Shaping a minibinder against a putative acetyl-CoA synthetase

The target is a putative ADP-forming acetyl-CoA synthetase (alpha and beta chains) from Burkholderiaceae, possibly a single domain of it: MQPSNPPSLAGQSPLTGGGWHAGCPECAETWKLSGGERVVVRAVRAADADRERAFVQALSHESRYYRFLTGGRVSDEVIDLFIESNAGLALVVTAQVEGLPMIVANGNYVVTRGEDGDVGEFAVAVADDWQGKGIGRRLIQRLRDAALVAGLHLLRGDVLSENRRMLALMREFGFSTRRNPEDSLLYEVKLVLGELAGNGALQGAARVPAP

The starting binder, 74 residues long: MRRRRRHRRRFRQALRLARALVRAIRRVDPPLSFELQEILEKIEEYADNGDEENAEELVKEFVEIYREFKRQRR

Computed backbone of the complex, before any changes:
């Protein structure tokens, strides 16, 4: 099955030599997963709307709950807003599934203003059949690196207390975690990026092995 | 108190995204950003009071206005 781009020579930037770097958030990158699968990570495009909607609709109830933080139904308008908005960076992970290009994961951050500078509110989701292959870890790495280059002060998120895998990843990346005093079902996770740029903590997080 | 927390959580992600969009729009269309901010504040008020039907209607209105903004810029 052919990827959406030609082989690596044609799929690389003609001016750089190819591949992802933190200064090119829209650049496509191919990941080889632990099971041998190949996926393409890239910025979301308008043409992805149906693929993103299908991805969200195919998530299990648990994975959707972890992504949207609600025990109730998420309205179609809210889902569409997440798909259509671009208030920061939005990445999709695509794979060939039965010969069709499908989104199997996504990750984003949206930019808000905090006390000490711009803050990225991030979230990631991985399709249930694709979990446990390191996709979530690599998405978080890419979002963090892009947020550093964009000059964000802080990367934060809300994580349900029962989402043990995400909480473990947050600790491995050096996010502080704090139970939300107003909602005991949530942890607030934070990574201060100004200190990472100056202290080399980014390098330590980058060496954490994939699960 | 527990009831207010449950209603806030239902809209939490939508409101966080909406706040980021209002900030982004302020750089290029301040009057629209102001209009959207007022809608956002009403969504918060209805959500805190447990009026989920009116909160959802305002989310729909926010989305419709945002879609029009996006269409005009494309």
């Amino acid at each position: 099955m052919q990827p959406s781009n030609p082989p690596s020579l044609a799929g690389q930037s003609p001016l750089t030599g190819g591949g992802w770097h933190a200064g090119c958030p829209e650049c496509a990158e191919t990941w080889k997963l632990s099971g041998g699968e190949r996926v393409v990570v890239r910025a979301v495009r308008a043409a992805d709307a149906d693929r993103e909607r299908a991805f969200v609709q195919a998530l299990s109830h648990e994975s959707r709950y972890y992504r949207f933080l609600t025990g109730g139904r998420v309205s179609d308008e809210v889902i569409d807003l997440f798909i259509e908005s671009n208030a920061g960076l939005a990445l999709v992970v695509t794979a060939q599934v039965e010969g069709l290009p499908m989104i199997v994961a996504n990750g984003n951050y949206v930019v808000t203003r905090g006390e000490d500078g711009d803050v990225g509110e991030f979230a990631v989701a991985v399709a249930d059949d694709w979990q446990g292959k390191g996709i979530g870890r690599r998405l978080i790495q890419r979002l963090r690196d892009a947020a550093l280059v964009a000059g964000l002060h802080l990367l934060r998120g809300d994580v349900l207390s029962e989402n043990r895998r995400m909480l473990a990843l947050m600790r491995e990346f050096g996010f502080s975690t704090r139970r939300n005093p107003e909602d005991s079902l949530l942890y607030e996770v934070k990574l201060v990026l100004g200190e990472l740029a100056g202290n080399g903590a980014l390098q330590g997080a980058a060496r954490v092995p994939a699960p | 108190m527990r009831r207010r927390r449950r209603h806030r959580r239902r809209f939490r992600q939508a409101l966080r995204l909406a706040r980021a969009l209002v900030r982004a729009i302020r750089r290029v269309d301040p009057p629209l950003s102001f209009e959207l901010q007022e809608i956002l504040e009403k969504i918060e008020e209805y959500a805190d009071n447990g009026d989920e039907e009116n909160a959802e209607e305002l989310v729909k209105e926010f989305v419709e206005i945002y879609r029009e903004f996006k269409r005009q810029r494309r």

The binder's first and third helices lie across a site that includes the target's hydrophobic Leu69, Leu81, Phe82 and Val110, along with acidic residues such as Glu84, Glu121, Asp158 and Asp183. All structures and outcomes here express a computer model's view of the interface, and none is a laboratory measurement. Each trial alters the parent sequence, the best design up to that point.

Trial 1 puts glutamate in place of the binder's Arg10 and lysine in place of Ala14. The arginine grazes target Thr70 and Arg73, and the alanine grazes Val78 and Phe82. The pair is predicted to destabilize the complex severely, and no reliable pose emerges. A long, charged lysine may fit poorly beside those hydrophobic residues, though its effect cannot be separated from the glutamate's.

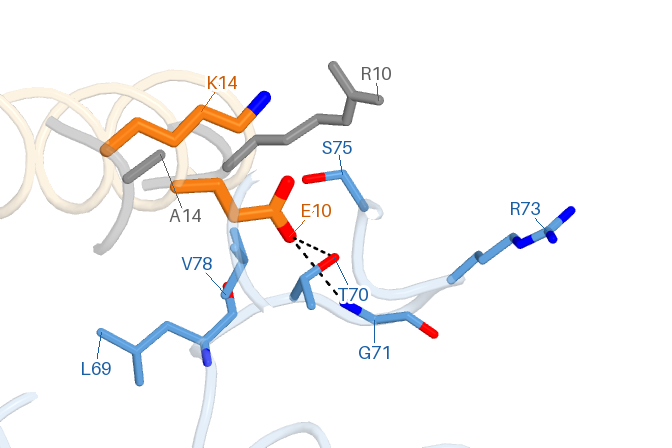
Glutamate in place of Arg10 and lysine in place of Ala14 near target Thr70, Arg73 and Val78, with old side chains gray, new ones orange and target residues blue. The close-ups each come from a single predicted structure, whose polar contacts are dashed; the text follows the consensus of the predictions, so the two can differ.

Trial 2 has glutamine in place of both Arg9 and Glu56, and tryptophan in place of Lys60. Arg9 lies against target Leu69 and Leu185 and forms a salt bridge with Asp183, Glu56 hydrogen-bonds to target Ser75, and Lys60 rests on Glu77. This variant is predicted to bind far worse. Its placement is uncertain, but removing positive charges beside target acids is a plausible cost.

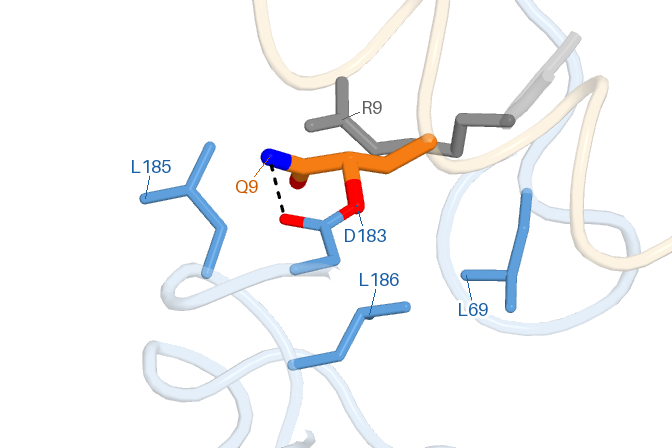
Glutamine in place of Arg9, with target Leu69, Asp183, Leu185 and Leu186.

Trial 3 tests glutamine in place of Arg23, which only brushes target Thr112 and Arg113. The change is predicted to stabilize the complex and enters the parent sequence. Gln23 settles against Thr112 and hydrogen-bonds to the backbone of Arg113. A shorter, neutral side chain probably approaches this positive spot more easily.

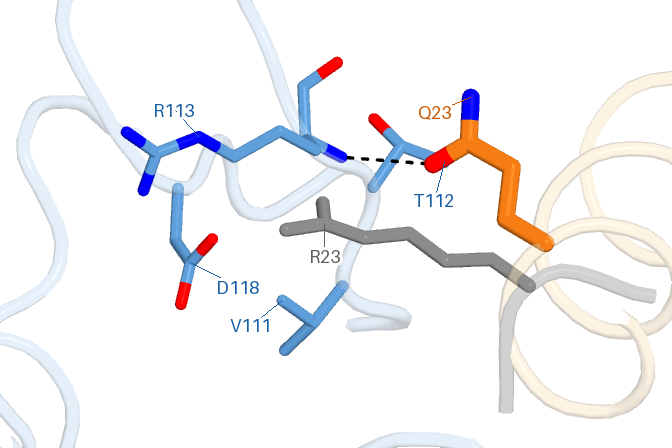
Glutamine in place of Arg23, with target Thr112 and Arg113.

Trial 4 combines lysine in place of Arg5, glutamate in place of Ala20 and leucine in place of Arg27. Arg5 touches target Asp183 and bonds to the backbone of Glu182, Ala20 sits on target Val110, and Arg27 has no lasting contact. Predicted binding is much worse, without a dependable pose. Crowding a carboxylate against Val110 is one possible cause.

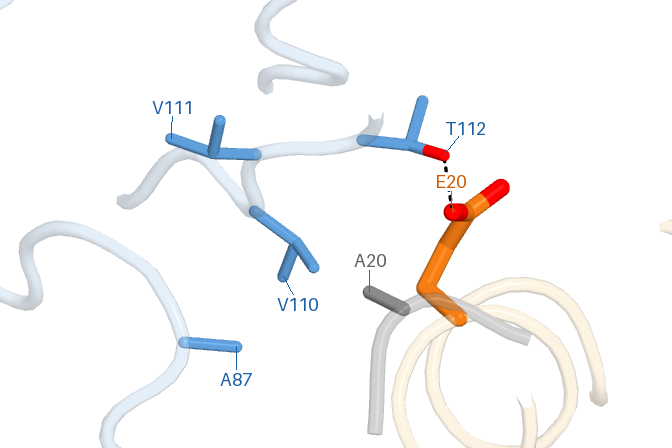
Glutamate in place of Ala20, with target Ala87, Val110 and Thr112.

Trial 5 brings leucine in place of Arg16, lysine in place of Glu56 and tyrosine in place of the binder's Arg67. Arg16 pairs with target Glu121 and Asp158, close to the like-charged Arg156. Glu56 bonds to target Ser75, and Arg67 pairs with target Asp80 and Glu84. The set is predicted to destabilize the complex. Leu16 still touches Glu121 and Tyr67 reaches the backbone of Asp80, but Lys56 finds no steady partner. The lost salt bridges may together account for the decline.

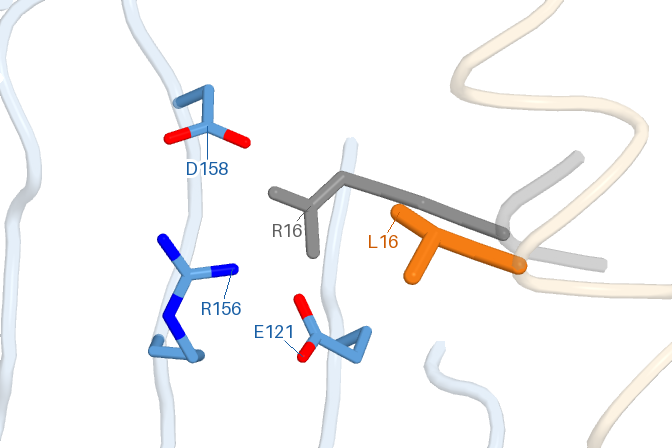
Leucine in place of Arg16, with target Glu121, Arg156 and Asp158.

Trial 6 uses methionine in place of Arg16, glycine in place of Val59 and tyrosine in place of Lys70. Arg16 has the same acidic partners, Val59 skims target Val78, and Lys70 bonds to the backbone of target Glu84. A large destabilization is predicted, and the model cannot place the binder with confidence. Methionine offers no polar bonding to replace the arginine's, and glycine may loosen the third helix.

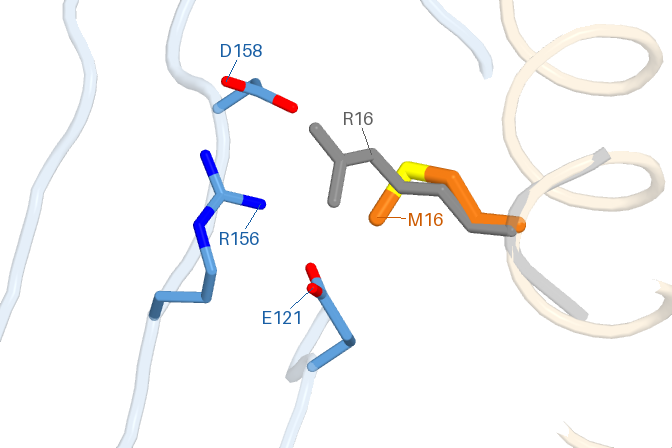
Methionine in place of Arg16, with the variant laid onto the earlier design's pose beside target Glu121, Arg156 and Asp158.

Trial 7 places leucine at the binder's Val63, which rests on target Glu77 and Leu81, and glycine in place of its Arg67, the partner of target Asp80 and Glu84. The result is predicted to bind worse, and its pose is unsettled. Glycine gives up the charge pairing and favors helices poorly, so leucine need not be at fault.

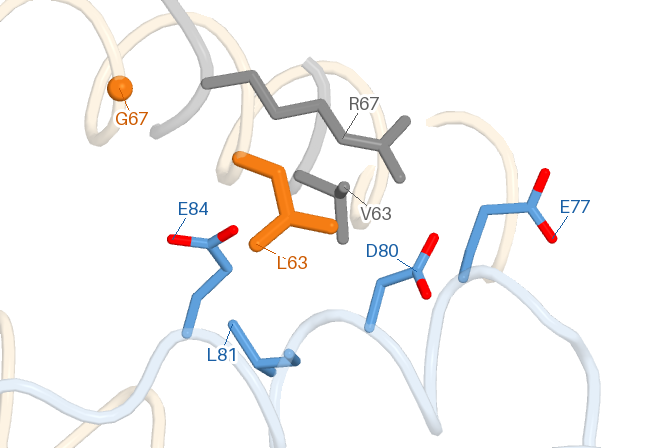
Leucine in place of Val63 and glycine in place of binder Arg67, with target Glu77, Asp80, Leu81 and Glu84.

Trial 8 tries arginine in place of Lys70, which hydrogen-bonds to the backbone of target Glu84. Predicted binding is about the same, and the parent sequence stays. Arginine makes the same bond, suggesting that either long, positive side chain serves.

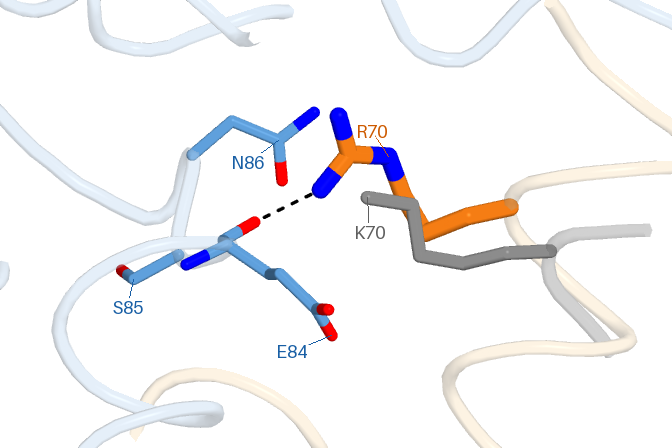
Arginine in place of Lys70, with target Glu84, Ser85 and Asn86.

In trial 9, isoleucine takes the place of Val63 against target Glu77 and Leu81. The predicted stability hardly moves, so valine remains. Isoleucine touches the same residues, and its extra carbon apparently adds little.

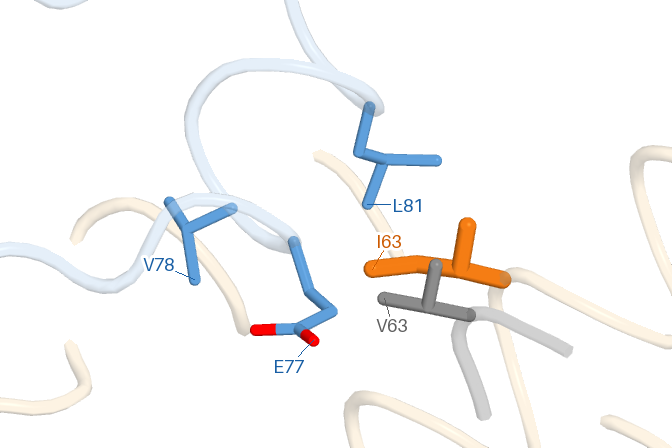
Isoleucine in place of Val63, with target Glu77, Val78 and Leu81.

Trial 10 sets valine in place of Arg9, methionine in place of Arg12 and histidine in place of Arg16. Arg9 pairs with target Asp183, Arg12 with Asp158, and Arg16 with Glu121 and Asp158. Together the changes are predicted to destabilize the complex. Val9 and Met12 still lie against target Leu69, and His16 against Glu121, but the salt bridges are gone. Packing alone seems a poor substitute along this acidic stretch.

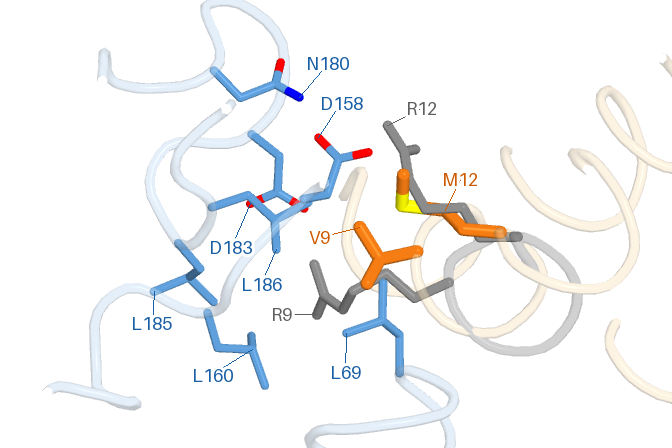
Valine in place of Arg9 and methionine in place of Arg12, with target Leu69, Asp158, Asp183 and Leu186.

Trial 11 has phenylalanine in place of Leu17, which nestles among target Leu81, Phe82 and Ser85, and glutamine in place of Ala24, which has no regular contact. This design is predicted to bind better and becomes the parent sequence. Phe17 keeps the leucine's neighbors and also reaches target Val110, while Gln24 just brushes Asn86. The larger ring probably fills the hydrophobic patch more completely, although neither change is tested alone.

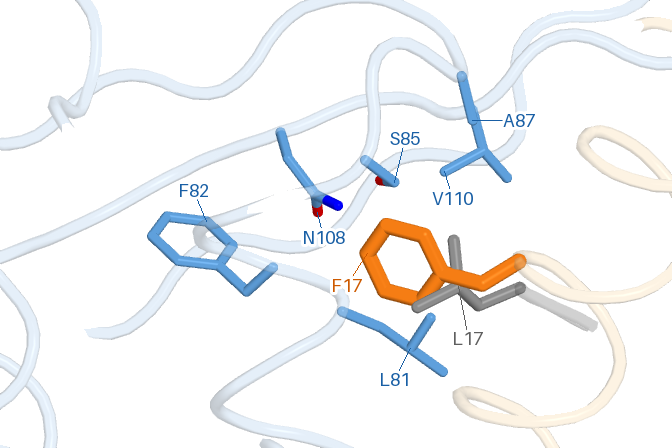
Phenylalanine in place of Leu17, with target Leu81, Phe82, Ser85 and Val110.

Trial 12 introduces alanine in place of Arg5, which now simply leans on target Glu182. The change is predicted to stabilize the complex and is carried forward. Ala5 hardly meets Glu182 and Asp183, while the binder's Arg16 gains contact with target Val110. These contacts do not clearly explain the gain.

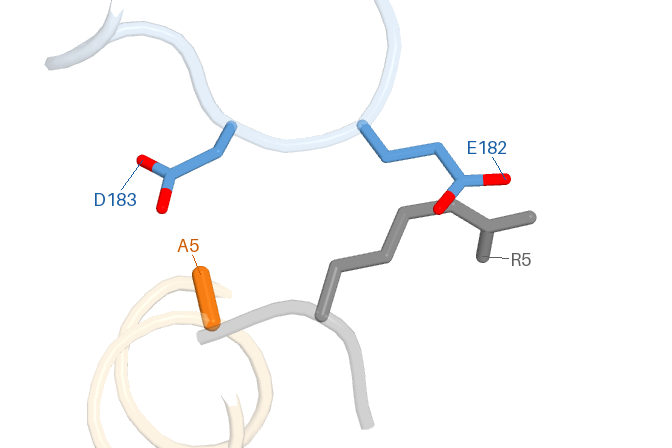
Alanine in place of Arg5, with target Glu182 and Asp183.

Trial 13 joins leucine in place of Ala5, tyrosine in place of Arg16 and arginine in place of Glu56. Ala5 grazes target Glu182 and Asp183, and Glu56 now lacks a steady contact. Arg16 bonds to target Asn108 and the backbone of Glu121, touches Val110, and lies near the target's own Arg67. The combination is predicted to bind far worse. Leu5 meets Asp183, Tyr16 touches Glu121 and bonds to Arg156, and Arg56 rests on Ser75. The binder's Gln13 loses its bond to target Arg67, but little here explains so large a drop.

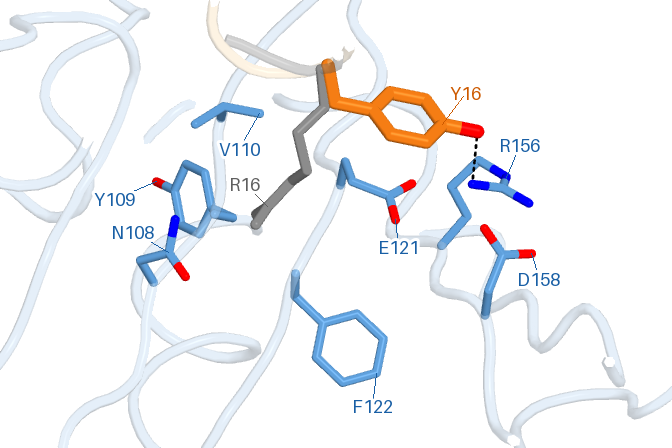
Tyrosine in place of Arg16, with target Asn108, Val110, Glu121 and Arg156.

Trial 14 puts proline in place of Ala14, glutamate in place of Gln23 and arginine in place of Lys70. Ala14 skims target Val78, Gln23 holds Thr112 and the backbone of Arg113, and Lys70 now makes both a backbone bond and a salt bridge with target Glu84. Worse binding is predicted. Pro14 presses on Val78, Glu23 keeps the glutamine's contacts, and Arg70 retains only the backbone bond. Proline is the natural suspect, since it disrupts helical hydrogen bonding.

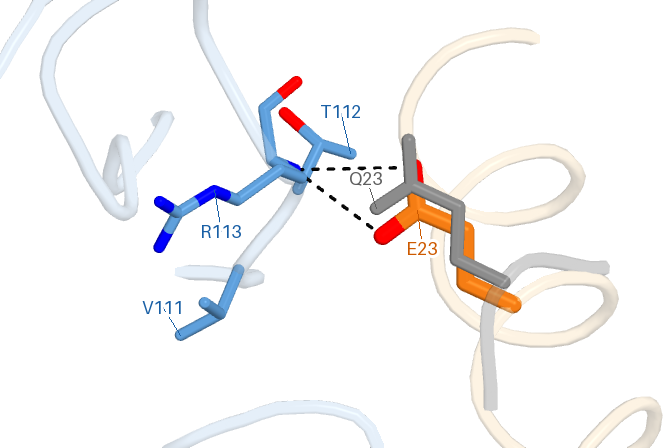
Glutamate in place of Gln23, with target Val111, Thr112 and Arg113.

Trial 15 takes tyrosine in place of Arg16 by itself, where the arginine contacts target Asn108, Val110 and Glu121. It is predicted to bind about as well as the parent sequence and is not adopted. Tyr16 lies on Glu121 and hydrogen-bonds to Arg156 and Asp158, apparently trading one set of polar contacts for another. The loss in trial 13 therefore probably involves Leu5, Arg56 or both.

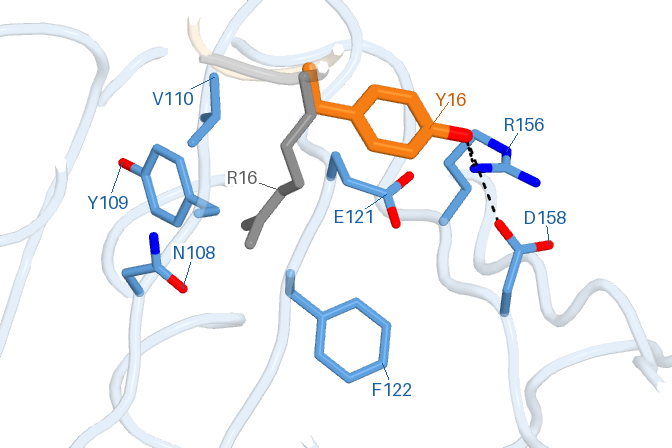
Tyrosine in place of Arg16, with target Glu121, Arg156 and Asp158.

Trial 16 combines aspartate in place of Gln13, tyrosine in place of Arg16 and glutamine in place of Arg74. Gln13 bonds to target Arg67 and touches Phe68 and Val78, Arg16 has the contacts just described, and Arg74 has no steady partner. The set is predicted to stabilize the complex, and all three changes join the parent sequence. Asp13 forms a salt bridge with target Arg67, Tyr16 bonds to Arg156, and Gln74 stays clear of the target. Since tyrosine alone is neutral, the new charge pair is the likeliest contributor, though it is not isolated.

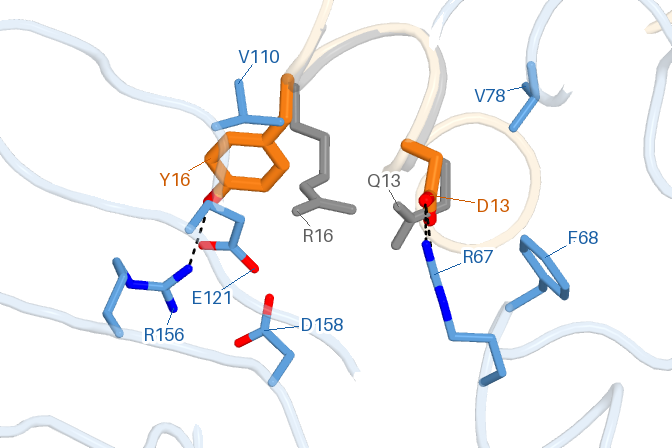
Aspartate in place of Gln13 and tyrosine in place of Arg16, with target Arg67, Val78, Glu121 and Arg156.

Trial 17 uses isoleucine in place of Arg12, arginine in place of Lys42 and tyrosine in place of Phe69. Arg12 lies on target Leu69 and pairs with Glu121 and Asp158, while the other two have no consistent target contact. The variant is predicted to destabilize the complex. Ile12 keeps only Leu69, and the other new residues remain out of contact, which points to the lost salt bridges.

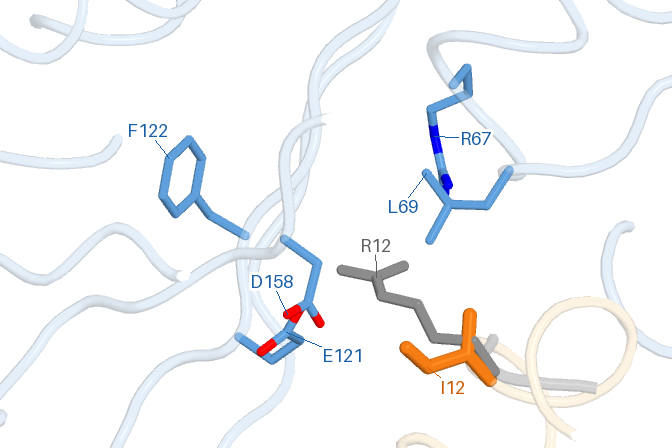
Isoleucine in place of Arg12, with target Leu69, Glu121 and Asp158.

The best design comes from trial 16. It is predicted to bind far better than the start, with a confidently modelled interface, and it carries Ala5, Asp13, Tyr16, Phe17, Gln23, Gln24 and Gln74.

Its sequence: MRRRARHRRRFRDALYFARALVQQIRRVDPPLSFELQEILEKIEEYADNGDEENAEELVKEFVEIYREFKRQRQ

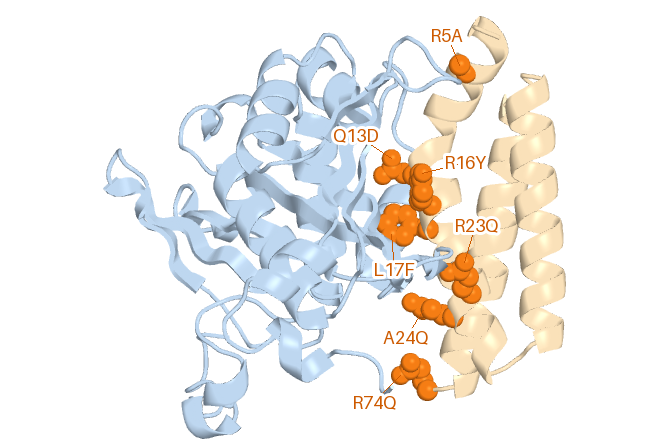
The whole final complex, with the target pale blue, the binder pale orange and side chains that differ from the start as orange spheres.

The predictions favor a hydrophobic center surrounded by matched charges. On the binder's first helix, that means phenylalanine at 17 against target Leu81, Phe82 and Val110, arginines at 9 and 12 for Asp183, Glu121 and Asp158, and aspartate at 13 facing target Arg67. Position 16 accepts arginine or tyrosine, both able to make polar bonds. Neutral glutamine suits 23, and alanine suits 5.

On the third helix, the predictions favor valine or isoleucine at 63, arginine at 67 for target Asp80 and Glu84, and lysine or arginine at 70. They disfavor stripping the charge from binder positions 9, 12 or 67, replacing the small alanines at 14 and 20 with charged residues, and putting glycine or proline within the helices. Those cautions come from grouped changes, so the share of each remains an inference.